The target is a ribosomal protein S18 acetylase RimI-like enzyme from Nocardiopsaceae.

Target sequence: MTTVRPARSDDARAMSEIFHAAAAVGWAHFLPGGELAAEPLRPEVYAAALRAPEVTVFAAEHGGRVVGFAVTRESQDGDADRGVAELHMLYVHPDAWGGGAARLLMAQALAHFRSGGYAEATLWTAVDNHRPRAFYERHGWVPDGTRRSKTRFGVTFTELRYRTAP

Starting minibinder: SFKARAREVFRRESARRGLRPRGGVRLVQLDPELSVVVAEAGDYRFLFMERDGHINVVPLKGFTEQELLAFGYLLNLH

The predicted pose of the binder on its target:
Amino acid sequence: MTTVRPARSDDARAMSEIFHAAAAVGWAHFLPGGELAAEPLRPEVYAAALRAPEVTVFAAEHGGRVVGFAVTRESQDGDADRGVAELHMLYVHPDAWGGGAARLLMAQALAHFRSGGYAEATLWTAVDNHRPRAFYERHGWVPDGTRRSKTRFGVTFTELRYRTAP
Amino acid sequence: SFKARAREVFRRESARRGLRPRGGVRLVQLDPELSVVVAEAGDYRFLFMERDGHINVVPLKGFTEQELLAFGYLLNLH
């Protein structure tokens, strides 16, 4: 049984491991796989997020282990009015893909946005991030026409912004 | 420049909050592709980020500089 709960301070290392594994598998077709695999774990990054009132973090558990997480916040995009949320991160460990954790985390994030009174929510994802894009579209997100460039490991790629009414 | 615009925002935001600056703003390189600006006023540390020509500010109480920089790194992940 997979369940979702608010993340706790002792989830920070698991979150770092999940992001590393998910990026190494999910981004290797448009970013250098060797560089992705060589990235260090950064548990201090997630520990800081868990203390910051700016974000709200959810963890997905299966069999007593954290297998996924979501980071939510208010949008900081320059064209955002008040009342726009952002799904900043949503990651599931590759060993748990297809087990429902992403769906449960998405449902929790959207419920959180509804209870917070947000009229809209946005997320950014790479054009080439095909598997997550299909997932977002199945859950009611649509591209809003906004694009930006991002550079990682010396590779420049395009991101799309997706939008939904939670 | 990003640093200069962040200094202006810091002056305005610290004043609006009634916080006394404890020095100026500093540009910090988090990695080759990512810079932030940090500053202090009262018991707060301020994190400034540039996004599409726009300055975002996050004032945080009770964070060390290392924690503030770590949070800045997270806000630039996806």

None of these binders has been made or tested; all structures and outcomes are computed predictions.

What happens with glutamine in place of the binder's Phe71? This ring, on the second helix, lies against the target's Ala48, Ala49, Ala52, Glu54 and Val55.

Prediction: The variant is much less likely to bind, by the model, which cannot place it reliably on the target. The patch is mostly small nonpolar side chains, and a flexible amide probably covers it poorly.

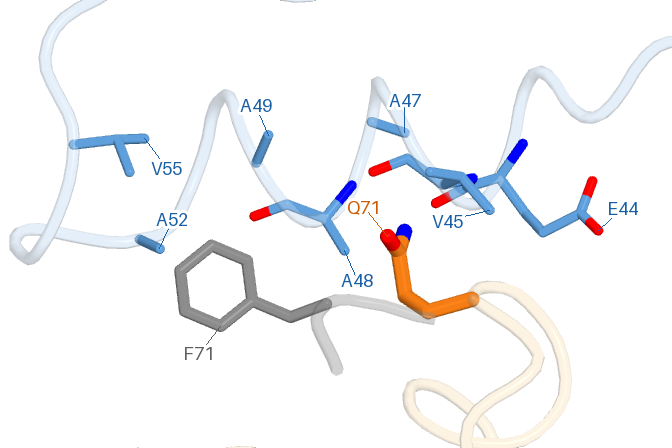
Glutamine (new, orange) in place of Phe71 (old, gray), overlaid on the earlier pose, near the target's Ala48, Ala49, Ala52 and Val55 (blue). In every panel, a dashed line is a polar contact in that particular model; the text follows the consensus of the predictions, so the two can differ.

How does the starting design respond to arginine in place of Glu67 together with asparagine in place of Tyr73? On the same helix, Glu67 forms a salt bridge with the target's Arg51, while Tyr73 hydrogen bonds to the target's Arg42 and rests against it and Val45.

Prediction: The pair brings a large predicted loss, with no dependable bound structure. Reversing the charge may turn attraction to the target's Arg51 into repulsion, and asparagine may be too short to cover Val45, but the two effects cannot be separated.

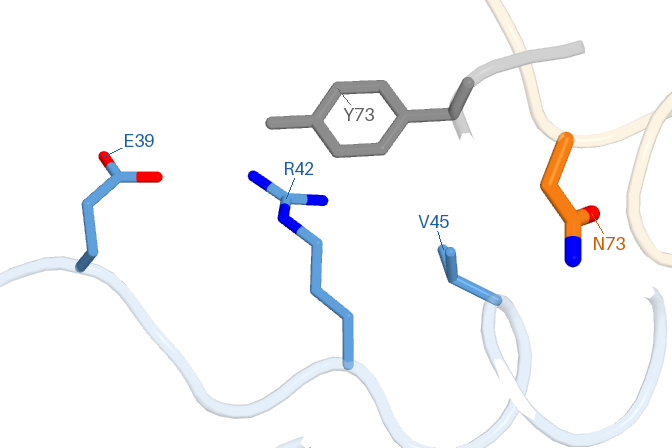
Asparagine in place of Tyr73, overlaid on the earlier pose, with the target's Glu39, Arg42 and Val45.

What about aspartate in place of Ala70? This small residue of the second helix touches the target's Glu44 and Val45.

Prediction: The substitution is predicted to be harmless but no help, and it is not kept. Asp70 touches the same two residues, bringing its negative charge close to that of Glu44. The binder's Leu75 gains a backbone hydrogen bond to the target's His88, while Phe71 loses contact with the target's Ala48. These changes may roughly cancel.

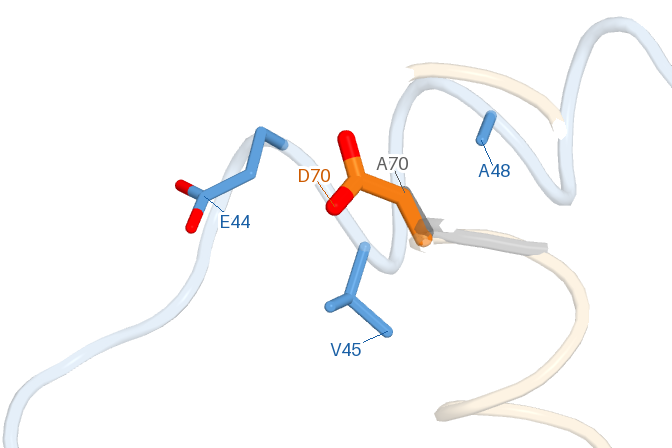
Aspartate in place of Ala70, beside the target's Glu44, Val45 and Ala48.

And asparagine in place of Ala70, facing the same Glu44 and Val45?

Prediction: This variant is predicted to bind better and becomes the current lead. Asn70 keeps both contacts, and the backbone bond from Leu75 to the target's His88 appears again, though the binder's Arg51 loses its salt bridges to the target's Asp77 and Glu86. Asparagine is about the size of aspartate, so the likely advantage is filling this space without setting a negative charge beside Glu44.

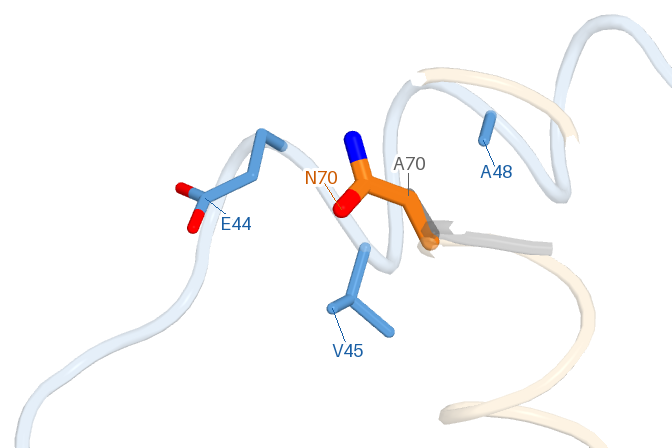
Asparagine in place of Ala70, beside the target's Glu44, Val45 and Ala48.

With Asn70 carried forward, what does arginine in place of Tyr73 do? The tyrosine touches the target's Val45 and Arg42 and hydrogen bonds to the latter.

Prediction: The result is a predicted gain, and this variant takes over as the current lead. The binder's Arg73 still lies against Val45, but it gives up the hydrogen bond and puts a positive charge near Arg42, so its own contacts do not explain the improvement. A new backbone hydrogen bond between the binder's Asn76 and the target's Arg152 may contribute.

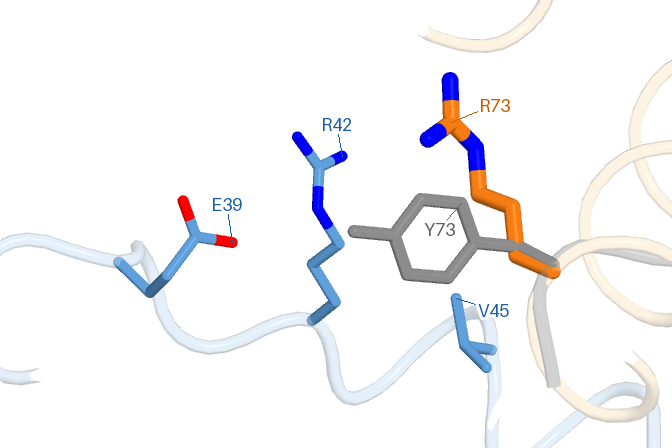
Arginine in place of Tyr73, with the target's Glu39, Arg42 and Val45.

How does arginine fare in place of Phe71? In the current lead, the ring covers the target's Ala48, Ala49, Ala52 and Val55.

Prediction: The variant is expected to be a far weaker binder, and its position on the target is uncertain. As with glutamine, a flexible side chain with a polar tip seems a poor match for this nonpolar patch, and burying a charge there would be costly.

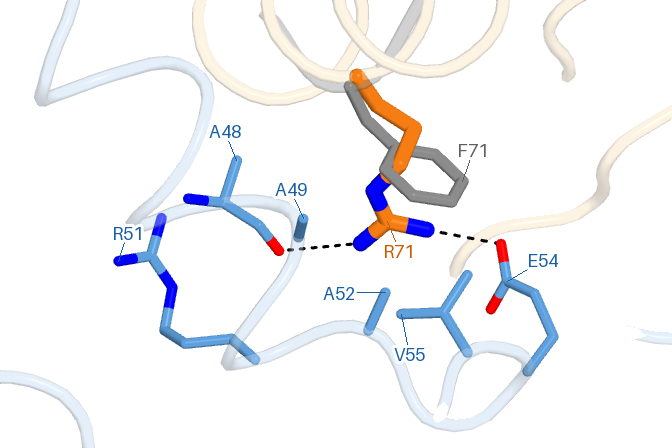
Arginine in place of Phe71, with the target's Ala48, Ala49, Ala52, Glu54 and Val55.

What follows from asparagine in place of His78, at the binder's C-terminus? The histidine leans on the target's Trp124, hydrogen bonds to Arg148 and makes a backbone hydrogen bond to Tyr91.

Prediction: Predicted binding is about the same, so the current lead keeps its histidine. Asn78 retains the backbone bond and trades the other contacts for packing against the target's His88 and a hydrogen bond to Lys150, while the binder's Asn76 loses its backbone bond to Lys150. A compact polar residue can apparently find alternative partners here.

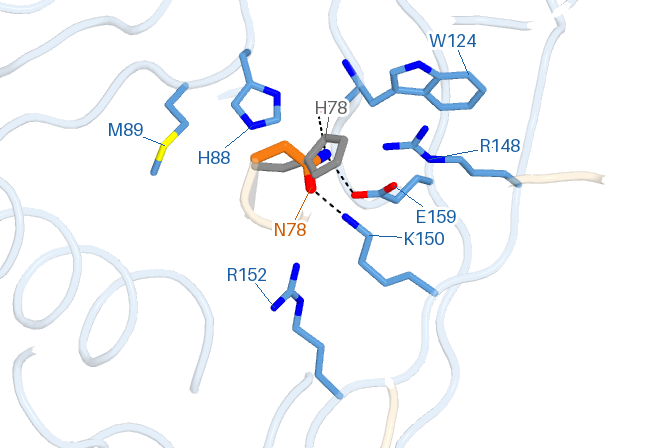
Asparagine in place of His78, among the target's His88, Trp124, Arg148 and Lys150.

What is the effect of alanine in place of both Glu33 and Val58? Glu33, in a binder loop, touches the target's Thr151 and hydrogen bonds to the backbone of Gly154. Val58, on the fourth strand, sits against the target's Glu54.

Prediction: This combination is predicted to be very harmful. Ala33 makes no lasting contact, Ala58 only grazes Glu54, and the binder's Asn76 loses its backbone bond to the target's Lys150. The methyl groups probably fall short of their partners, though either substitution could account for most of the loss.

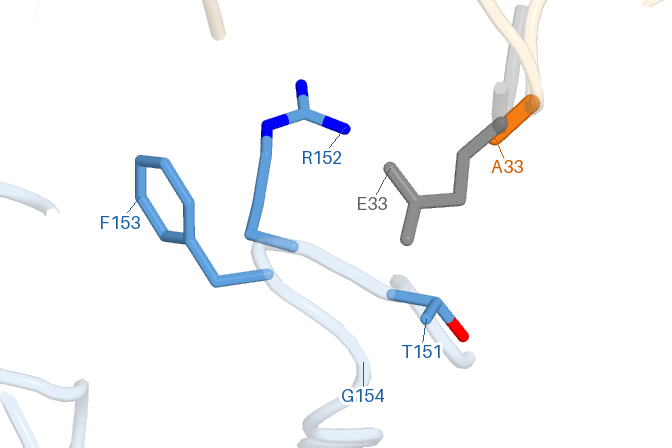
Alanine in place of Glu33, next to the target's Thr151, Arg152, Phe153 and Gly154.

What about valine in place of Leu74? This leucine of the second helix nestles against the target's Val45, Tyr46 and Ala49, and its backbone hydrogen bonds to His88.

Prediction: The variant is predicted to bind much worse. Val74 keeps the backbone bond and touches Val45 and Ala49, but no longer reaches Tyr46, and the binder's Leu75 loses its own backbone bond to His88. Valine is shorter and branches next to the backbone, which probably suits both the pocket and the helix less well.

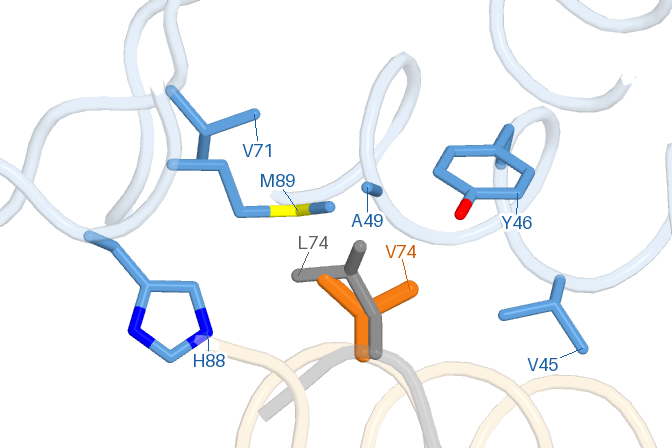
Valine in place of Leu74, with the target's Val45, Tyr46, Ala49 and His88.

How does the current lead respond to tryptophan in place of Asn56 along with isoleucine in place of Leu74? Asn56, on the fourth strand, touches the target's Gln76, and Leu74 meets Val45, Tyr46, Ala49 and His88.

Prediction: A large predicted loss follows, and the contacts do not explain it. Trp56 still touches Gln76, and Ile74 keeps all of leucine's partners while adding the target's Met89. Isoleucine branches next to the backbone as valine does, which may matter, but the bulky tryptophan could equally be responsible.

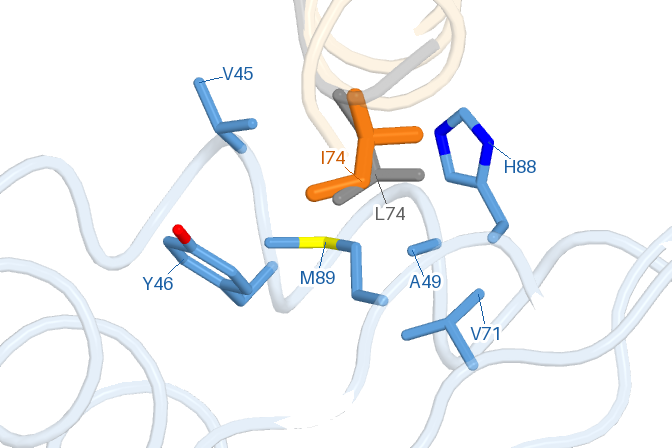
Isoleucine in place of Leu74, with the target's Val45, Tyr46, Ala49 and Met89.

What happens with tryptophan in place of the binder's Arg73, which lies against the target's Val45 and near the like charge of Arg42?

Prediction: By the model, this variant is less likely to bind than the current lead. Trp73 packs against both Arg42 and Val45 and removes the charge pairing, so the contacts alone would not suggest a loss. Since arginine also outperforms tyrosine, this position may prefer a long, flexible side chain to a rigid ring.

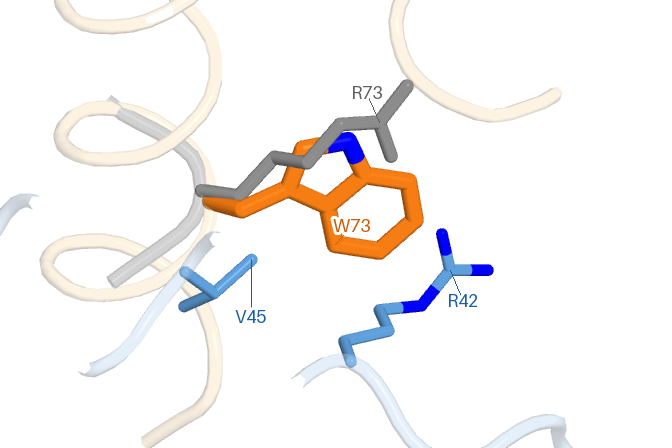
Tryptophan in place of the binder's Arg73, beside the target's Arg42 and Val45.

What comes of tryptophan in place of both Phe71 and Leu74? Together these residues cover the target's Val45, Tyr46, Ala48, Ala49, Ala52 and Val55, with Leu74's backbone bonded to His88.

Prediction: The variant is expected to be a much weaker binder, and no reliable complex emerges. The two positions are one helical turn apart and share Ala49, so two large rings probably overcrowd the site. Neither substitution is tried alone.

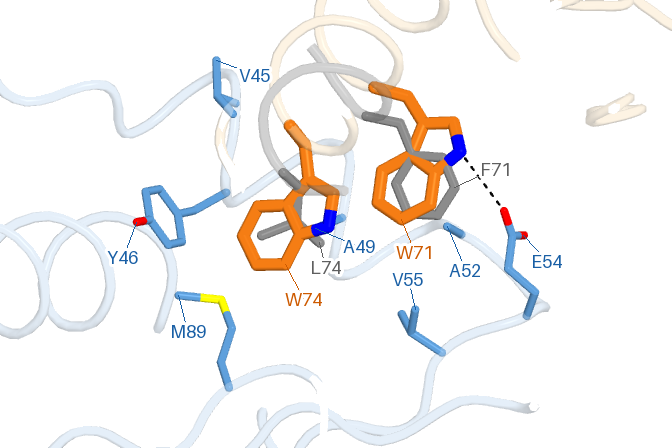
Tryptophans in place of Phe71 and Leu74, with the target's Val45, Tyr46, Ala49, Ala52 and Val55.

What about glutamine in place of Val57 and serine in place of Val58? Both lie on the binder's fourth strand, where Val57 has no lasting contact with the target and Val58 touches Glu54.

Prediction: The pair is predicted to be helpful and is carried into the current lead. Ser58 hydrogen bonds to Glu54, Gln57 just brushes the target's Gln76, and the binder's Leu60 gains contact with the target's Ala52. A hydroxyl offers a carboxylate a partner that neither valine nor alanine can, which is a plausible reason, though the gain belongs to the two substitutions together.

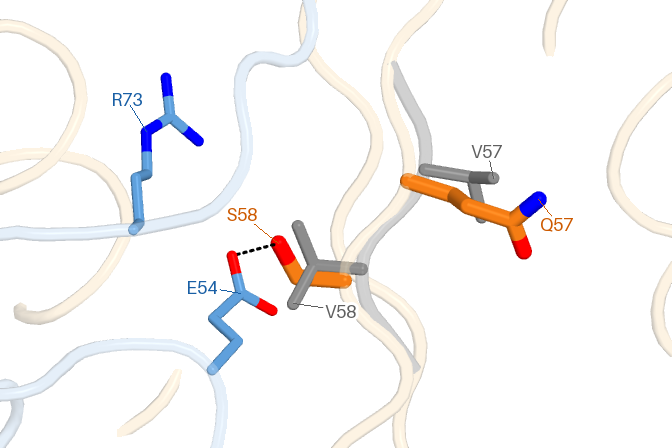
Glutamine in place of Val57 and serine in place of Val58, with the target's Glu54 and Arg73.

How do proline in place of Glu67 and isoleucine in place of Leu75 affect the second helix? Glu67 holds the salt bridge to the target's Arg51, and Leu75 rests on the target's Arg73.

Prediction: The predicted loss is large, and the model finds no convincing way to seat the binder. Proline cannot form the salt bridge and may distort the helix, while isoleucine may pack differently from leucine. Both variants that replace Glu67 fare badly, but each carries a second substitution.

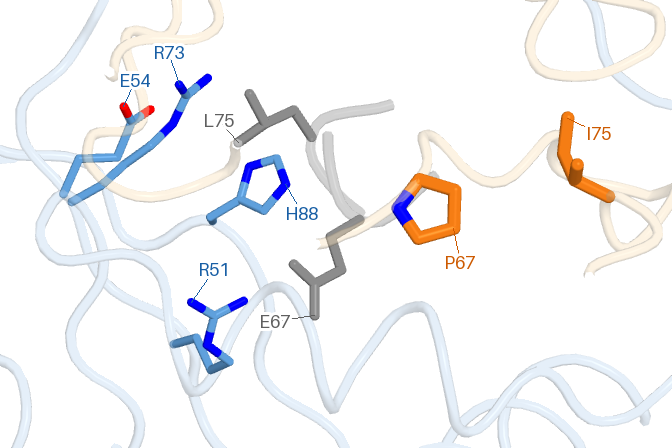
Proline in place of Glu67 and isoleucine in place of Leu75, overlaid on the earlier pose, with the target's Arg51, Glu54, Arg73 and His88.

What results from tyrosine in place of Phe63 with lysine in place of His78? Phe63, in a loop, lies against the target's Arg51 and Ala52. His78 now touches the target's His88, Trp124 and Lys150, hydrogen bonds to Arg148 and Lys150, and bonds through its backbone to Tyr91.

Prediction: This variant is predicted to bind worse and is set aside. Tyr63 keeps its packing and adds hydrogen bonds to the backbone of the target's Ala48 and Ala52, and the binder's Leu77 gains contact with Tyr46. Lys78, however, retains only His88 and Tyr91. A positive charge may be unwelcome beside Arg148 and Lys150, although the tyrosine cannot be ruled out as a cause.

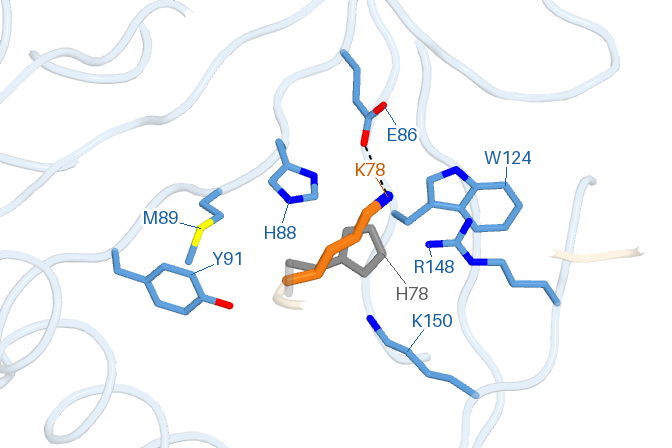
Lysine in place of His78, among the target's His88, Tyr91, Trp124, Arg148 and Lys150.

The best design overall carries Gln57, Ser58, Asn70 and Arg73. It is predicted to bind far better than the starting design, with a confidently modelled interface.

Its sequence: SFKARAREVFRRESARRGLRPRGGVRLVQLDPELSVVVAEAGDYRFLFMERDGHINQSPLKGFTEQELLNFGRLLNLH

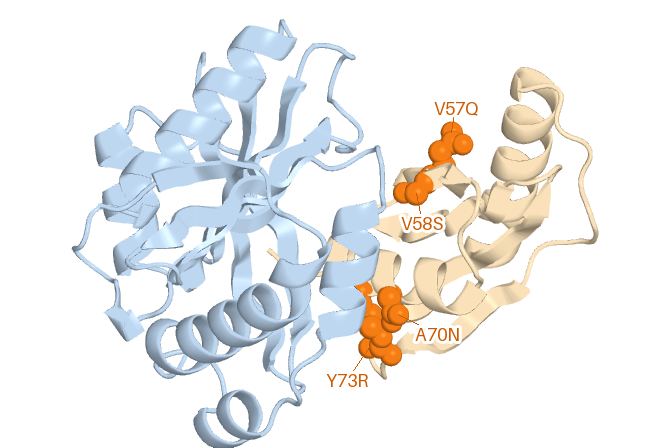
The whole final complex, with the target in pale blue, the binder in pale orange and the side chains that differ from the start as orange spheres.

The predictions favor a nonpolar core on the binder's second helix, with phenylalanine at 71 and leucine at 74 covering the target's surface from Val45 to Val55. They disfavor polar or charged residues at 71, valine at 74, and tryptophan at both together. Around that core they prefer neutral asparagine at 70, facing the target's Glu44, and arginine over an aromatic ring at 73, despite the nearby Arg42.

On the binder's strand, the model favors serine at 58, bonded to the target's Glu54, in combination with glutamine at 57. The binder's residues 74 to 78 supply backbone hydrogen bonds to the target's His88, Tyr91, Lys150 and Arg152, and histidine or asparagine serves at 78, where lysine is suspect. Glu67, paired with the target's Arg51, and Glu33, bonded to the backbone of Gly154, also look worth keeping, though the evidence for both comes only from paired substitutions.